# Nanobody variants against a Mytilus C-type lectin domain-containing protein

The nanobody covers a surface of a Mytilus C-type lectin domain-containing protein made up of a helix and neighbouring strands and loops. The helix presents tryptophan and isoleucine beside polar and charged residues, while the strands and loops are rich in aspartate and glutamate.

Target sequence: MKPVFLTLFLVMTVDSVHSTCPFGWIRYDSSCYLFHRSPATWIDSSNYCRSRGAHLATVQSDSEKDFINGMIQNMPGQYWLDGVDDAAEGIWEWASTGEKISNNLWYPGEPNRSSPLEDCMDTSTYYNGLWNDEECNYDHYSICEKPH

Starting nanobody: EVQLVESGGGVVQPGGSLRLSCAASNFKISRRIMYWYRQAAGIERELIAYISIDGNTYYVDSVKGRFTISRDNSENTMYLQMNSLRAEDTGLYYCARPFFSGSIPIRDEKYFGHWGQGTLVTVSS

This is the structural model for those sequences.
Amino acid sequence: MKPVFLTLFLVMTVDSVHSTCPFGWIRYDSSCYLFHRSPATWIDSSNYCRSRGAHLATVQSDSEKDFINGMIQNMPGQYWLDGVDDAAEGIWEWASTGEKISNNLWYPGEPNRSSPLEDCMDTSTYYNGLWNDEECNYDHYSICEKPH
Amino acid sequence: EVQLVESGGGVVQPGGSLRLSCAASNFKISRRIMYWYRQAAGIERELIAYISIDGNTYYVDSVKGRFTISRDNSENTMYLQMNSLRAEDTGLYYCARPFFSGSIPIRDEKYFGHWGQGTLVTVSS
Repeated sequence: MKPVFLTLFLVMTVDSVHSTCPFGWIRYDSSCYLFHRSPATWIDSSNYCRSRGAHLATVQSDSEKDFINGMIQNMPGQYWLDGVDDAAEGIWEWASTGEKISNNLWYPGEPNRSSPLEDCMDTSTYYNGLWNDEECNYDHYSICEKPH
Repeated sequence: EVQLVESGGGVVQPGGSLRLSCAASNFKISRRIMYWYRQAAGIERELIAYISIDGNTYYVDSVKGRFTISRDNSENTMYLQMNSLRAEDTGLYYCARPFFSGSIPIRDEKYFGHWGQGTLVTVSS
């Protein structure tokens, strides 16, 4: 077997093992995603993802937003994301890390900040994968994300 | 990433005192209701105290008058001063941060996204 073929086999084997996602999860970039179509509150959805070694999706780039939008166009509904609102100061954080959200993928006019209650981040086909704020106690689908 | 690290546990005689610390990283402890829980062997974690954003405190009856929760915002650290310790105070002590910063105290563990690893307190003669 030539050295070139052996090197190619090693690279392909390593990439396949490290890049595979669990059954039912979809790989995109450096993450595995689960589109969980069982409606639940934000809290229950977050804890479901955590029980799977994951978190609700943190949508941090246009390409990630476009990937999610492509998926939800084929599976319509509202989907919880990892963003939460600090109602006392109106600061949005990724719940999994507690880090302040630094990018802006809000649907035009969102967040509207009209509620005194805690708000949670979701998206849908209407928002084309862009972020929306919603009351956390509604039952939505969810998107889980974890490193692959 | 948010982290919580408890310290100050140890072995103490009944009637003794300990001061626990909860050092927080990557968030401001002043912006959350912060909680102390404890877990005795073979028992579910139980709430013992919390401190609200505006500094109001709560204690369960079994520790009221003996334990004092406080925080130092400049050190980003919460404390639990434990006096007049009893054998039944033995356990693993955790600090916890809820998902939301809201003003309503939370008792259900499912609302907590971040926990420390705990610090052991043993009260024995």

All structures and binding outcomes described here are computed predictions, not measurements. Residues are numbered sequentially along each chain, without an antibody numbering scheme. Each candidate changes the binder in the best design so far and is compared with that design.

## 1. F99→P

F99→P in CDR3 gives a large predicted loss. The phenylalanine rests against target W42, I43 and A95, and with proline the binder has no reliable placement. Proline probably strips cover from this hydrophobic patch and may also distort the loop.

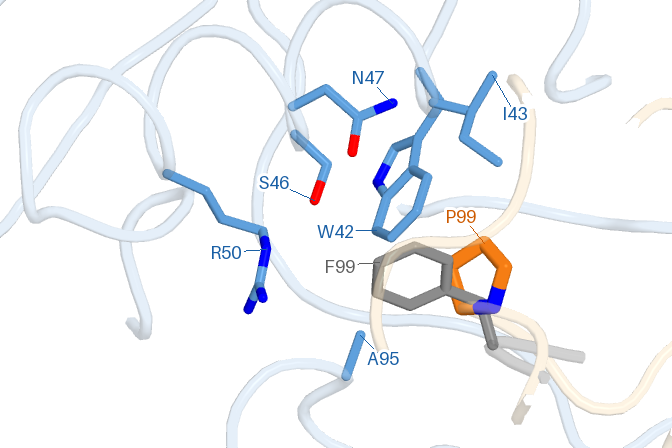
F99→P near target W42, I43, R50 and A95, with the old side chain gray, the new one orange and target residues blue. In every panel, a dashed line is a polar contact in that particular model; the text counts only contacts that most of the models share.

## 2. P105→V

P105→V in CDR3 comes out behind in the prediction. The proline makes no consistent target contact, yet the valine variant cannot be placed with confidence. Contacts do not explain this, though proline may help set the loop's shape.

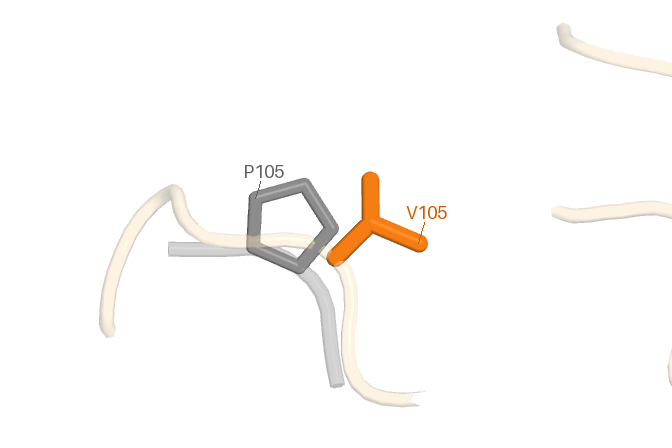
P105→V, with no target residue near enough to draw.

## 3. G113→D

With G113→D in CDR3, the candidate is expected to be a much weaker binder. The glycine backbone hydrogen-bonds to target R50, and aspartate leaves the complex uncertain. Although its charge complements arginine, there may be no room for a side chain.

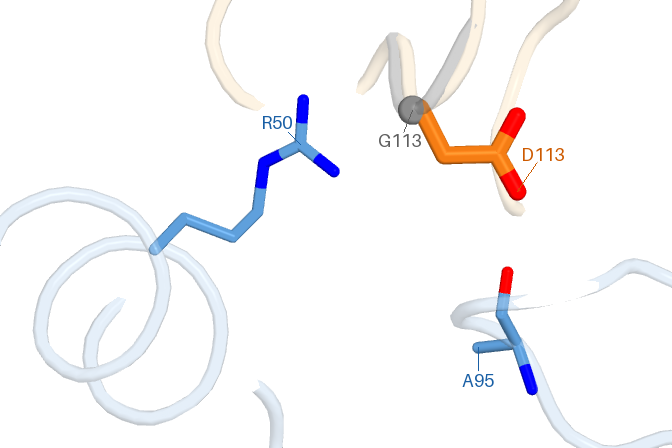
G113→D laid onto the earlier design's pose, beside target R50 and A95.

## 4. R97→H

R97→H in CDR3 falls far behind in the prediction. The arginine only grazes target E93 and G98, but no dependable binding arrangement emerges with histidine. Arginine's charge and reach may suit this acidic area, or it may support the loop's base.

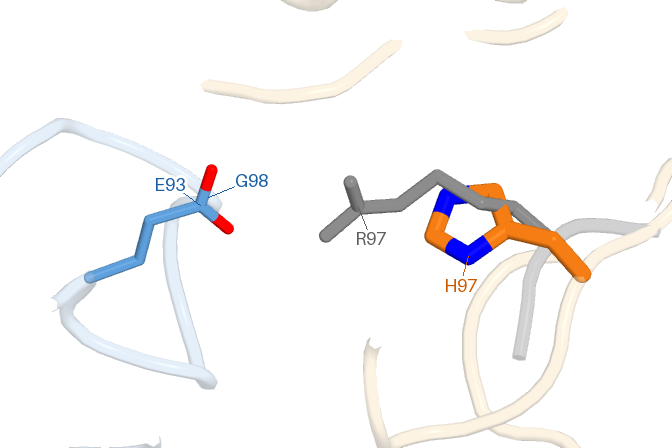
R97→H superimposed on the earlier design's pose, with target E93 and G98.

## 5. S101→N

S101→N in CDR3 yields a predicted gain and is carried forward. Asparagine keeps serine's hydrogen bond to target D86 and also lies against that residue. The added contact may account for the gain.

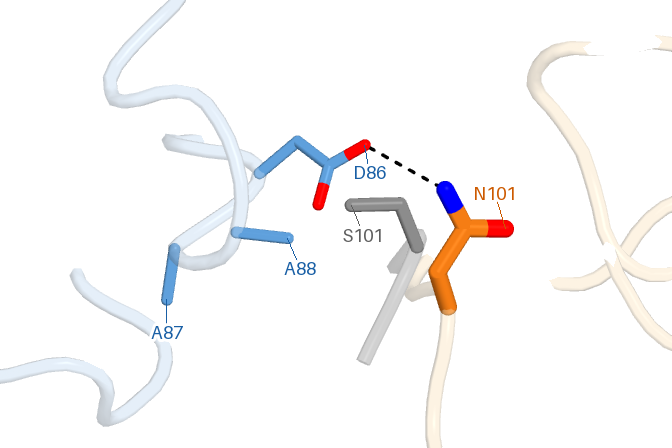
S101→N beside target D86, A87 and A88.

## 6. I106→Y

I106→Y in CDR3 leaves the prediction about level and is not kept. Isoleucine has no lasting target contact, and the larger tyrosine only brushes target E118, apparently too lightly to matter in this design.

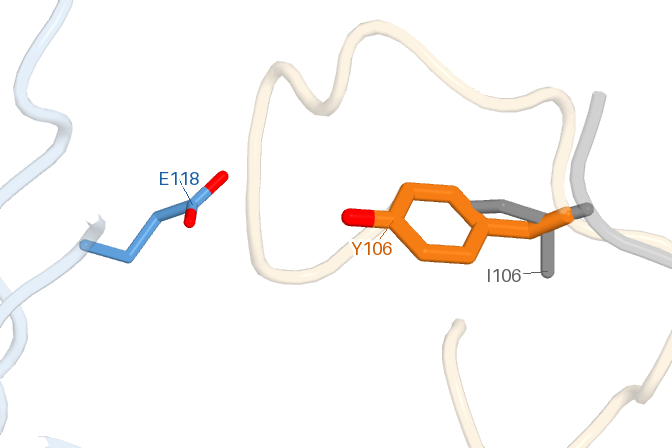
I106→Y with target E118.

## 7. F112→H

F112→H in CDR3 makes little predicted difference, so phenylalanine stays. Histidine comes just within reach of target R50, where phenylalanine has no regular contact, but forms no substantial interaction.

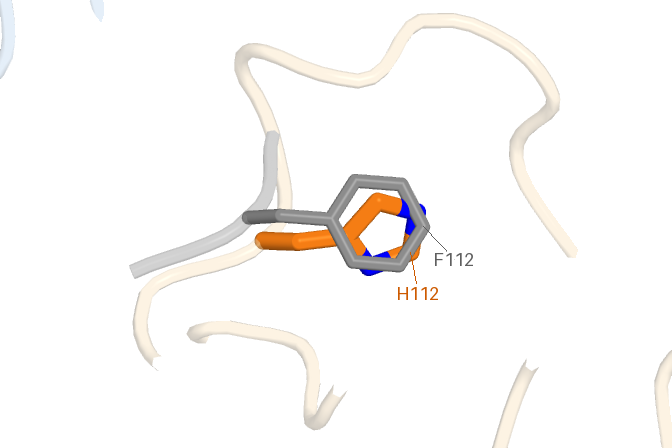
F112→H, with no target residue within drawing range.

## 8. H114→D

H114→D in CDR3 produces a predicted loss. Histidine hydrogen-bonds to the backbone of target A95 and sits against target T97, whereas the variant's position on the target is uncertain. Aspartate's side chain cannot normally donate that bond, and its charge probably suits the acidic surroundings poorly.

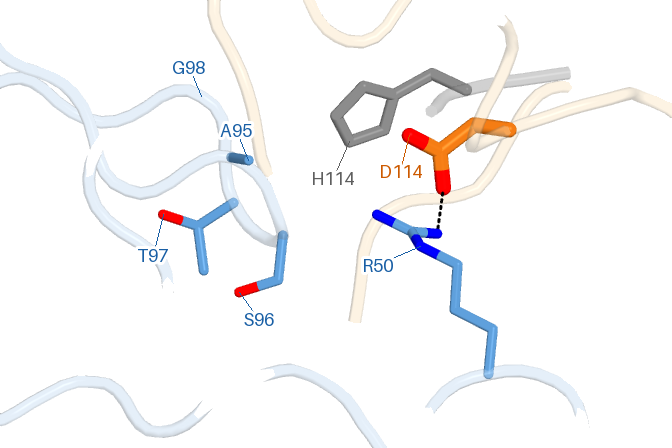
H114→D near target R50, A95, S96, T97 and G98.

## 9. G113→W

G113→W comes out far behind in the prediction. The glycine design has a backbone hydrogen bond to target R50, while the tryptophan variant finds no convincing fit. Since aspartate also fares badly, the position likely needs glycine's small size or backbone freedom.

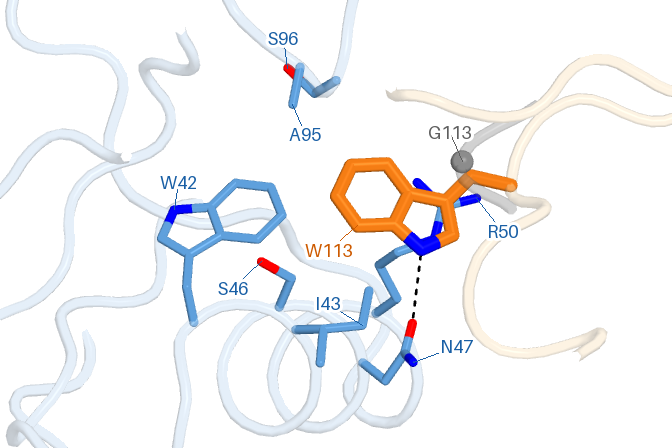
G113→W among target W42, I43, N47, R50 and A95.

## 10. F112→M

With F112→M, the candidate is expected to be a stronger binder and becomes the best design so far, retaining N101. Methionine makes a glancing contact with target R50 that phenylalanine lacks. Histidine does the same without benefit, so this contact alone does not explain the gain.

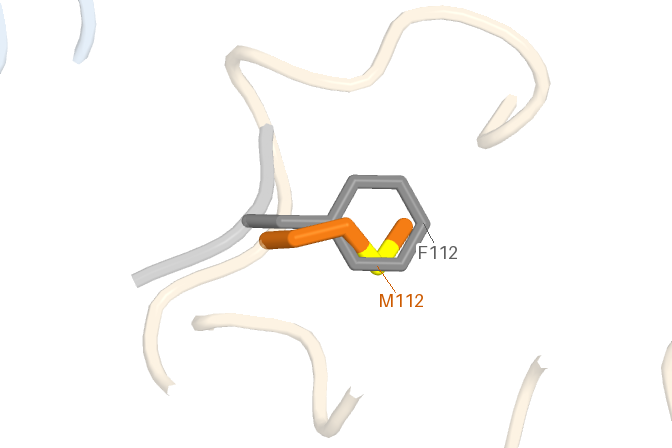
F112→M, with no target residue close enough to show.

## 11. R32→K

R32→K in CDR1 roughly ties in the prediction, and arginine is retained. Both side chains form a salt bridge with target D86, suggesting that positive charge matters more here than the group carrying it.

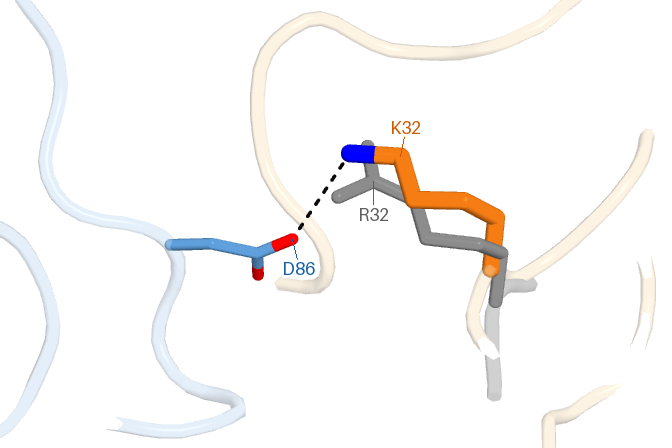
R32→K with target D86.

## 12. N101→H + K110→Y

N101→H + K110→Y, both in CDR3, gives a large predicted loss. In the best design so far, N101 now lies against target A88. K110 rests on target I43, forms a salt bridge with D44 and hydrogen-bonds through its backbone to N47. The variant has no trustworthy bound structure. Removing lysine's charge is a plausible cause, but the two effects cannot be separated.

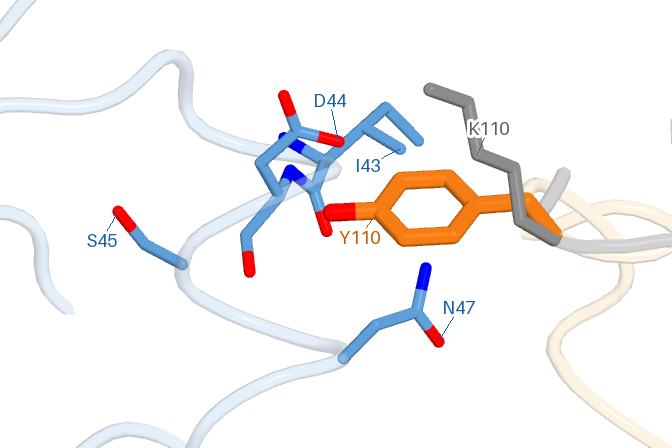
K110→Y laid onto the earlier design's pose, near target I43, D44, S45 and N47.

## 13. N101→S + I106→Y

N101→S + I106→Y comes out far ahead in the prediction, and both changes are carried forward with M112. The restored serine exchanges asparagine's contact with target A88 for a hydrogen bond and close contact with D86, while tyrosine skims target E118. Elsewhere, binder M112 gains a backbone hydrogen bond to target R50, and binder F100 loses contact with target V84.

Neither change can take the credit alone. With F112 present, tyrosine is neutral and asparagine is preferred to serine, so the benefit seems to depend on the combination of loop residues.

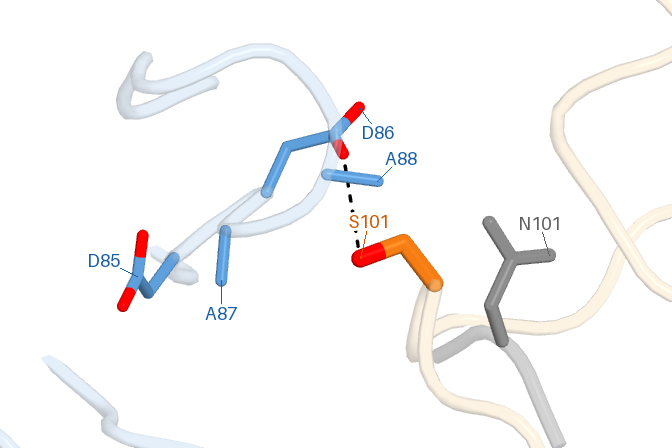
N101→S beside target D85, D86, A87 and A88.

## 14. F99→L

F99→L results in a predicted loss. Leucine still meets target W42 and I43 but no longer reaches R50 or A95. Binder F100 regains target V84, but binder R31 loses its packing against target E89, and binder H114 its hydrogen bond to target A95. A smaller hydrophobic side chain appears to fill this site only partly.

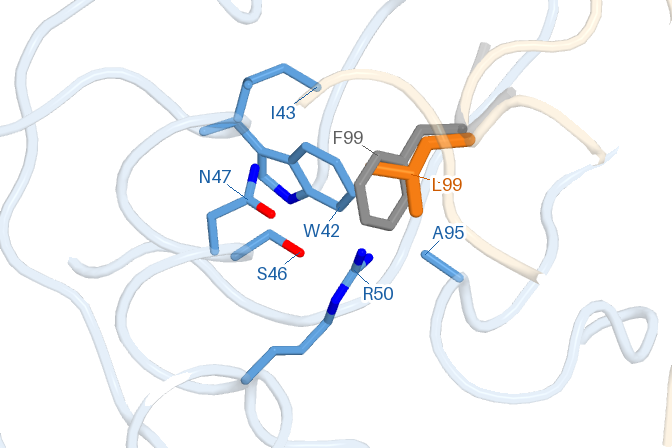
F99→L near target W42, I43, R50 and A95.

## 15. K110→T

The K110→T candidate is expected to be a weaker binder. The backbone hydrogen bond to target N47 survives, but the contact with I43 and the salt bridge with D44 disappear. Lysine probably suits this helix because it offers both a long hydrocarbon stem and a charged tip.

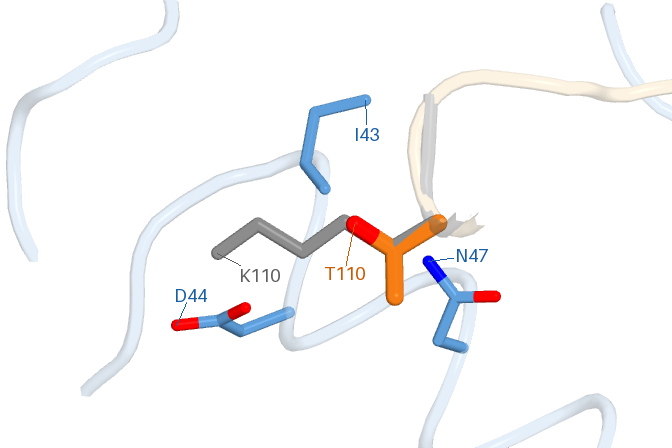
K110→T with target I43, D44 and N47.

## 16. R31→K + Y106→P

R31→K + Y106→P, in CDR1 and CDR3 respectively, comes out behind in the prediction. Lysine stays against target E89 without arginine's salt bridge, and proline gives up the faint contact with target E118. Binder S101 no longer packs against target D86, although binder E1 and F100 add contacts with target E99 and V84, respectively. Either the missing salt bridge or an altered loop could be responsible.

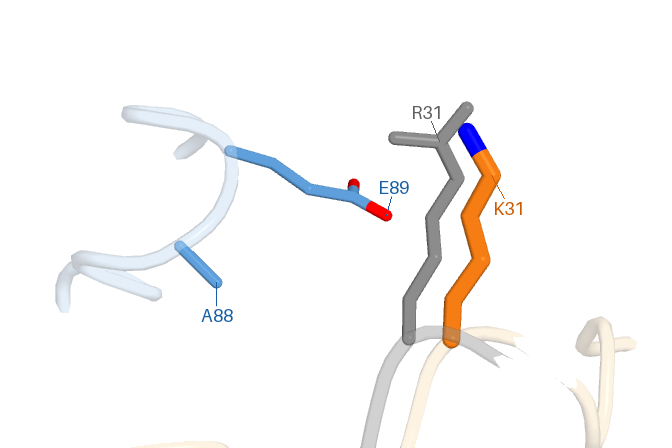
R31→K beside target A88 and E89.

## 17. F99→Q

F99→Q brings a large predicted loss. Phenylalanine spans target W42, I43, R50 and A95, whereas the glutamine variant has no well-defined placement. A polar amide is presumably a poorer match for this largely nonpolar patch than leucine.

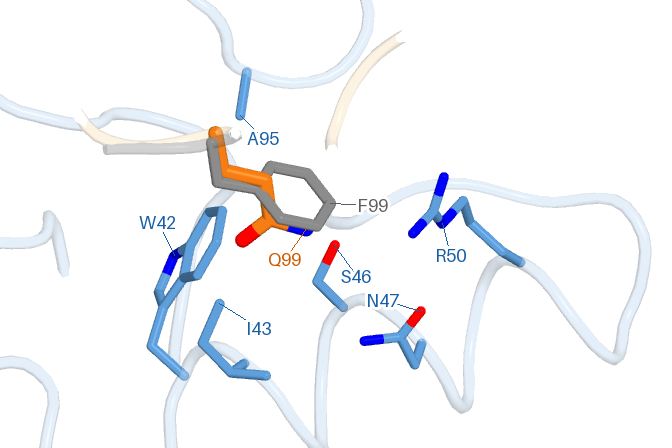
F99→Q superimposed on the earlier design's pose, near target W42, I43, R50 and A95.

## The overall best design

Candidate 13 is the best overall, with a confidently modelled interface and a large predicted gain over the start. Its net changes are I106→Y + F112→M, since position 101 returns to serine.

Final sequence: EVQLVESGGGVVQPGGSLRLSCAASNFKISRRIMYWYRQAAGIERELIAYISIDGNTYYVDSVKGRFTISRDNSENTMYLQMNSLRAEDTGLYYCARPFFSGSIPYRDEKYMGHWGQGTLVTVSS

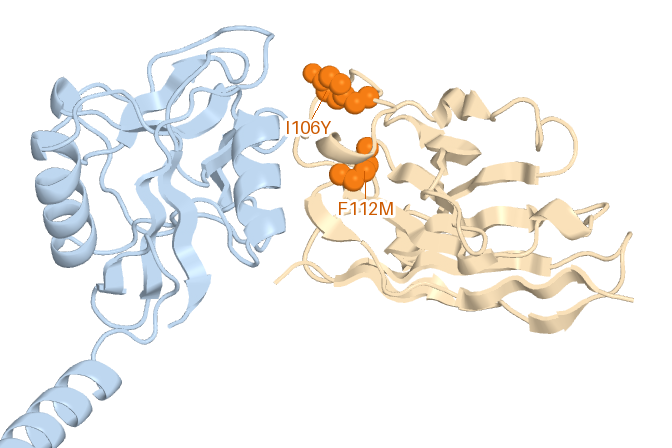
The whole final complex, with the target pale blue, the binder pale orange and the side chains that differ from the start as orange spheres.

## What this target wants from a binder

The predictions favor hydrophobic cover for target W42 and I43. Binder F99 and F100 contact both, and Y111 adds contact with I43. Of these, only position 99 is varied, and it prefers phenylalanine to leucine and, by a wide margin, to glutamine or proline.

Around this patch, the favored design pairs positive binder residues with target acids: R31 with E89, R32 with D86 and E93, R97 with E93, and K110 with D44. Lysine serves about as well as arginine at 32. Hydrogen bonds join binder S101 to target D86, the M112 and G113 backbones to target R50, and H114 to the backbone of target A95 and S96. Binder E1 and V2, both untested, lie along target T97 to E99.

The preferred loop combines S101, Y106 and M112, although contacts only partly explain why. The predictions argue against replacing G113 with an acidic or bulky residue, putting an acid at 114, giving up the long basic side chains at 97 and 110, or exchanging P105 for valine.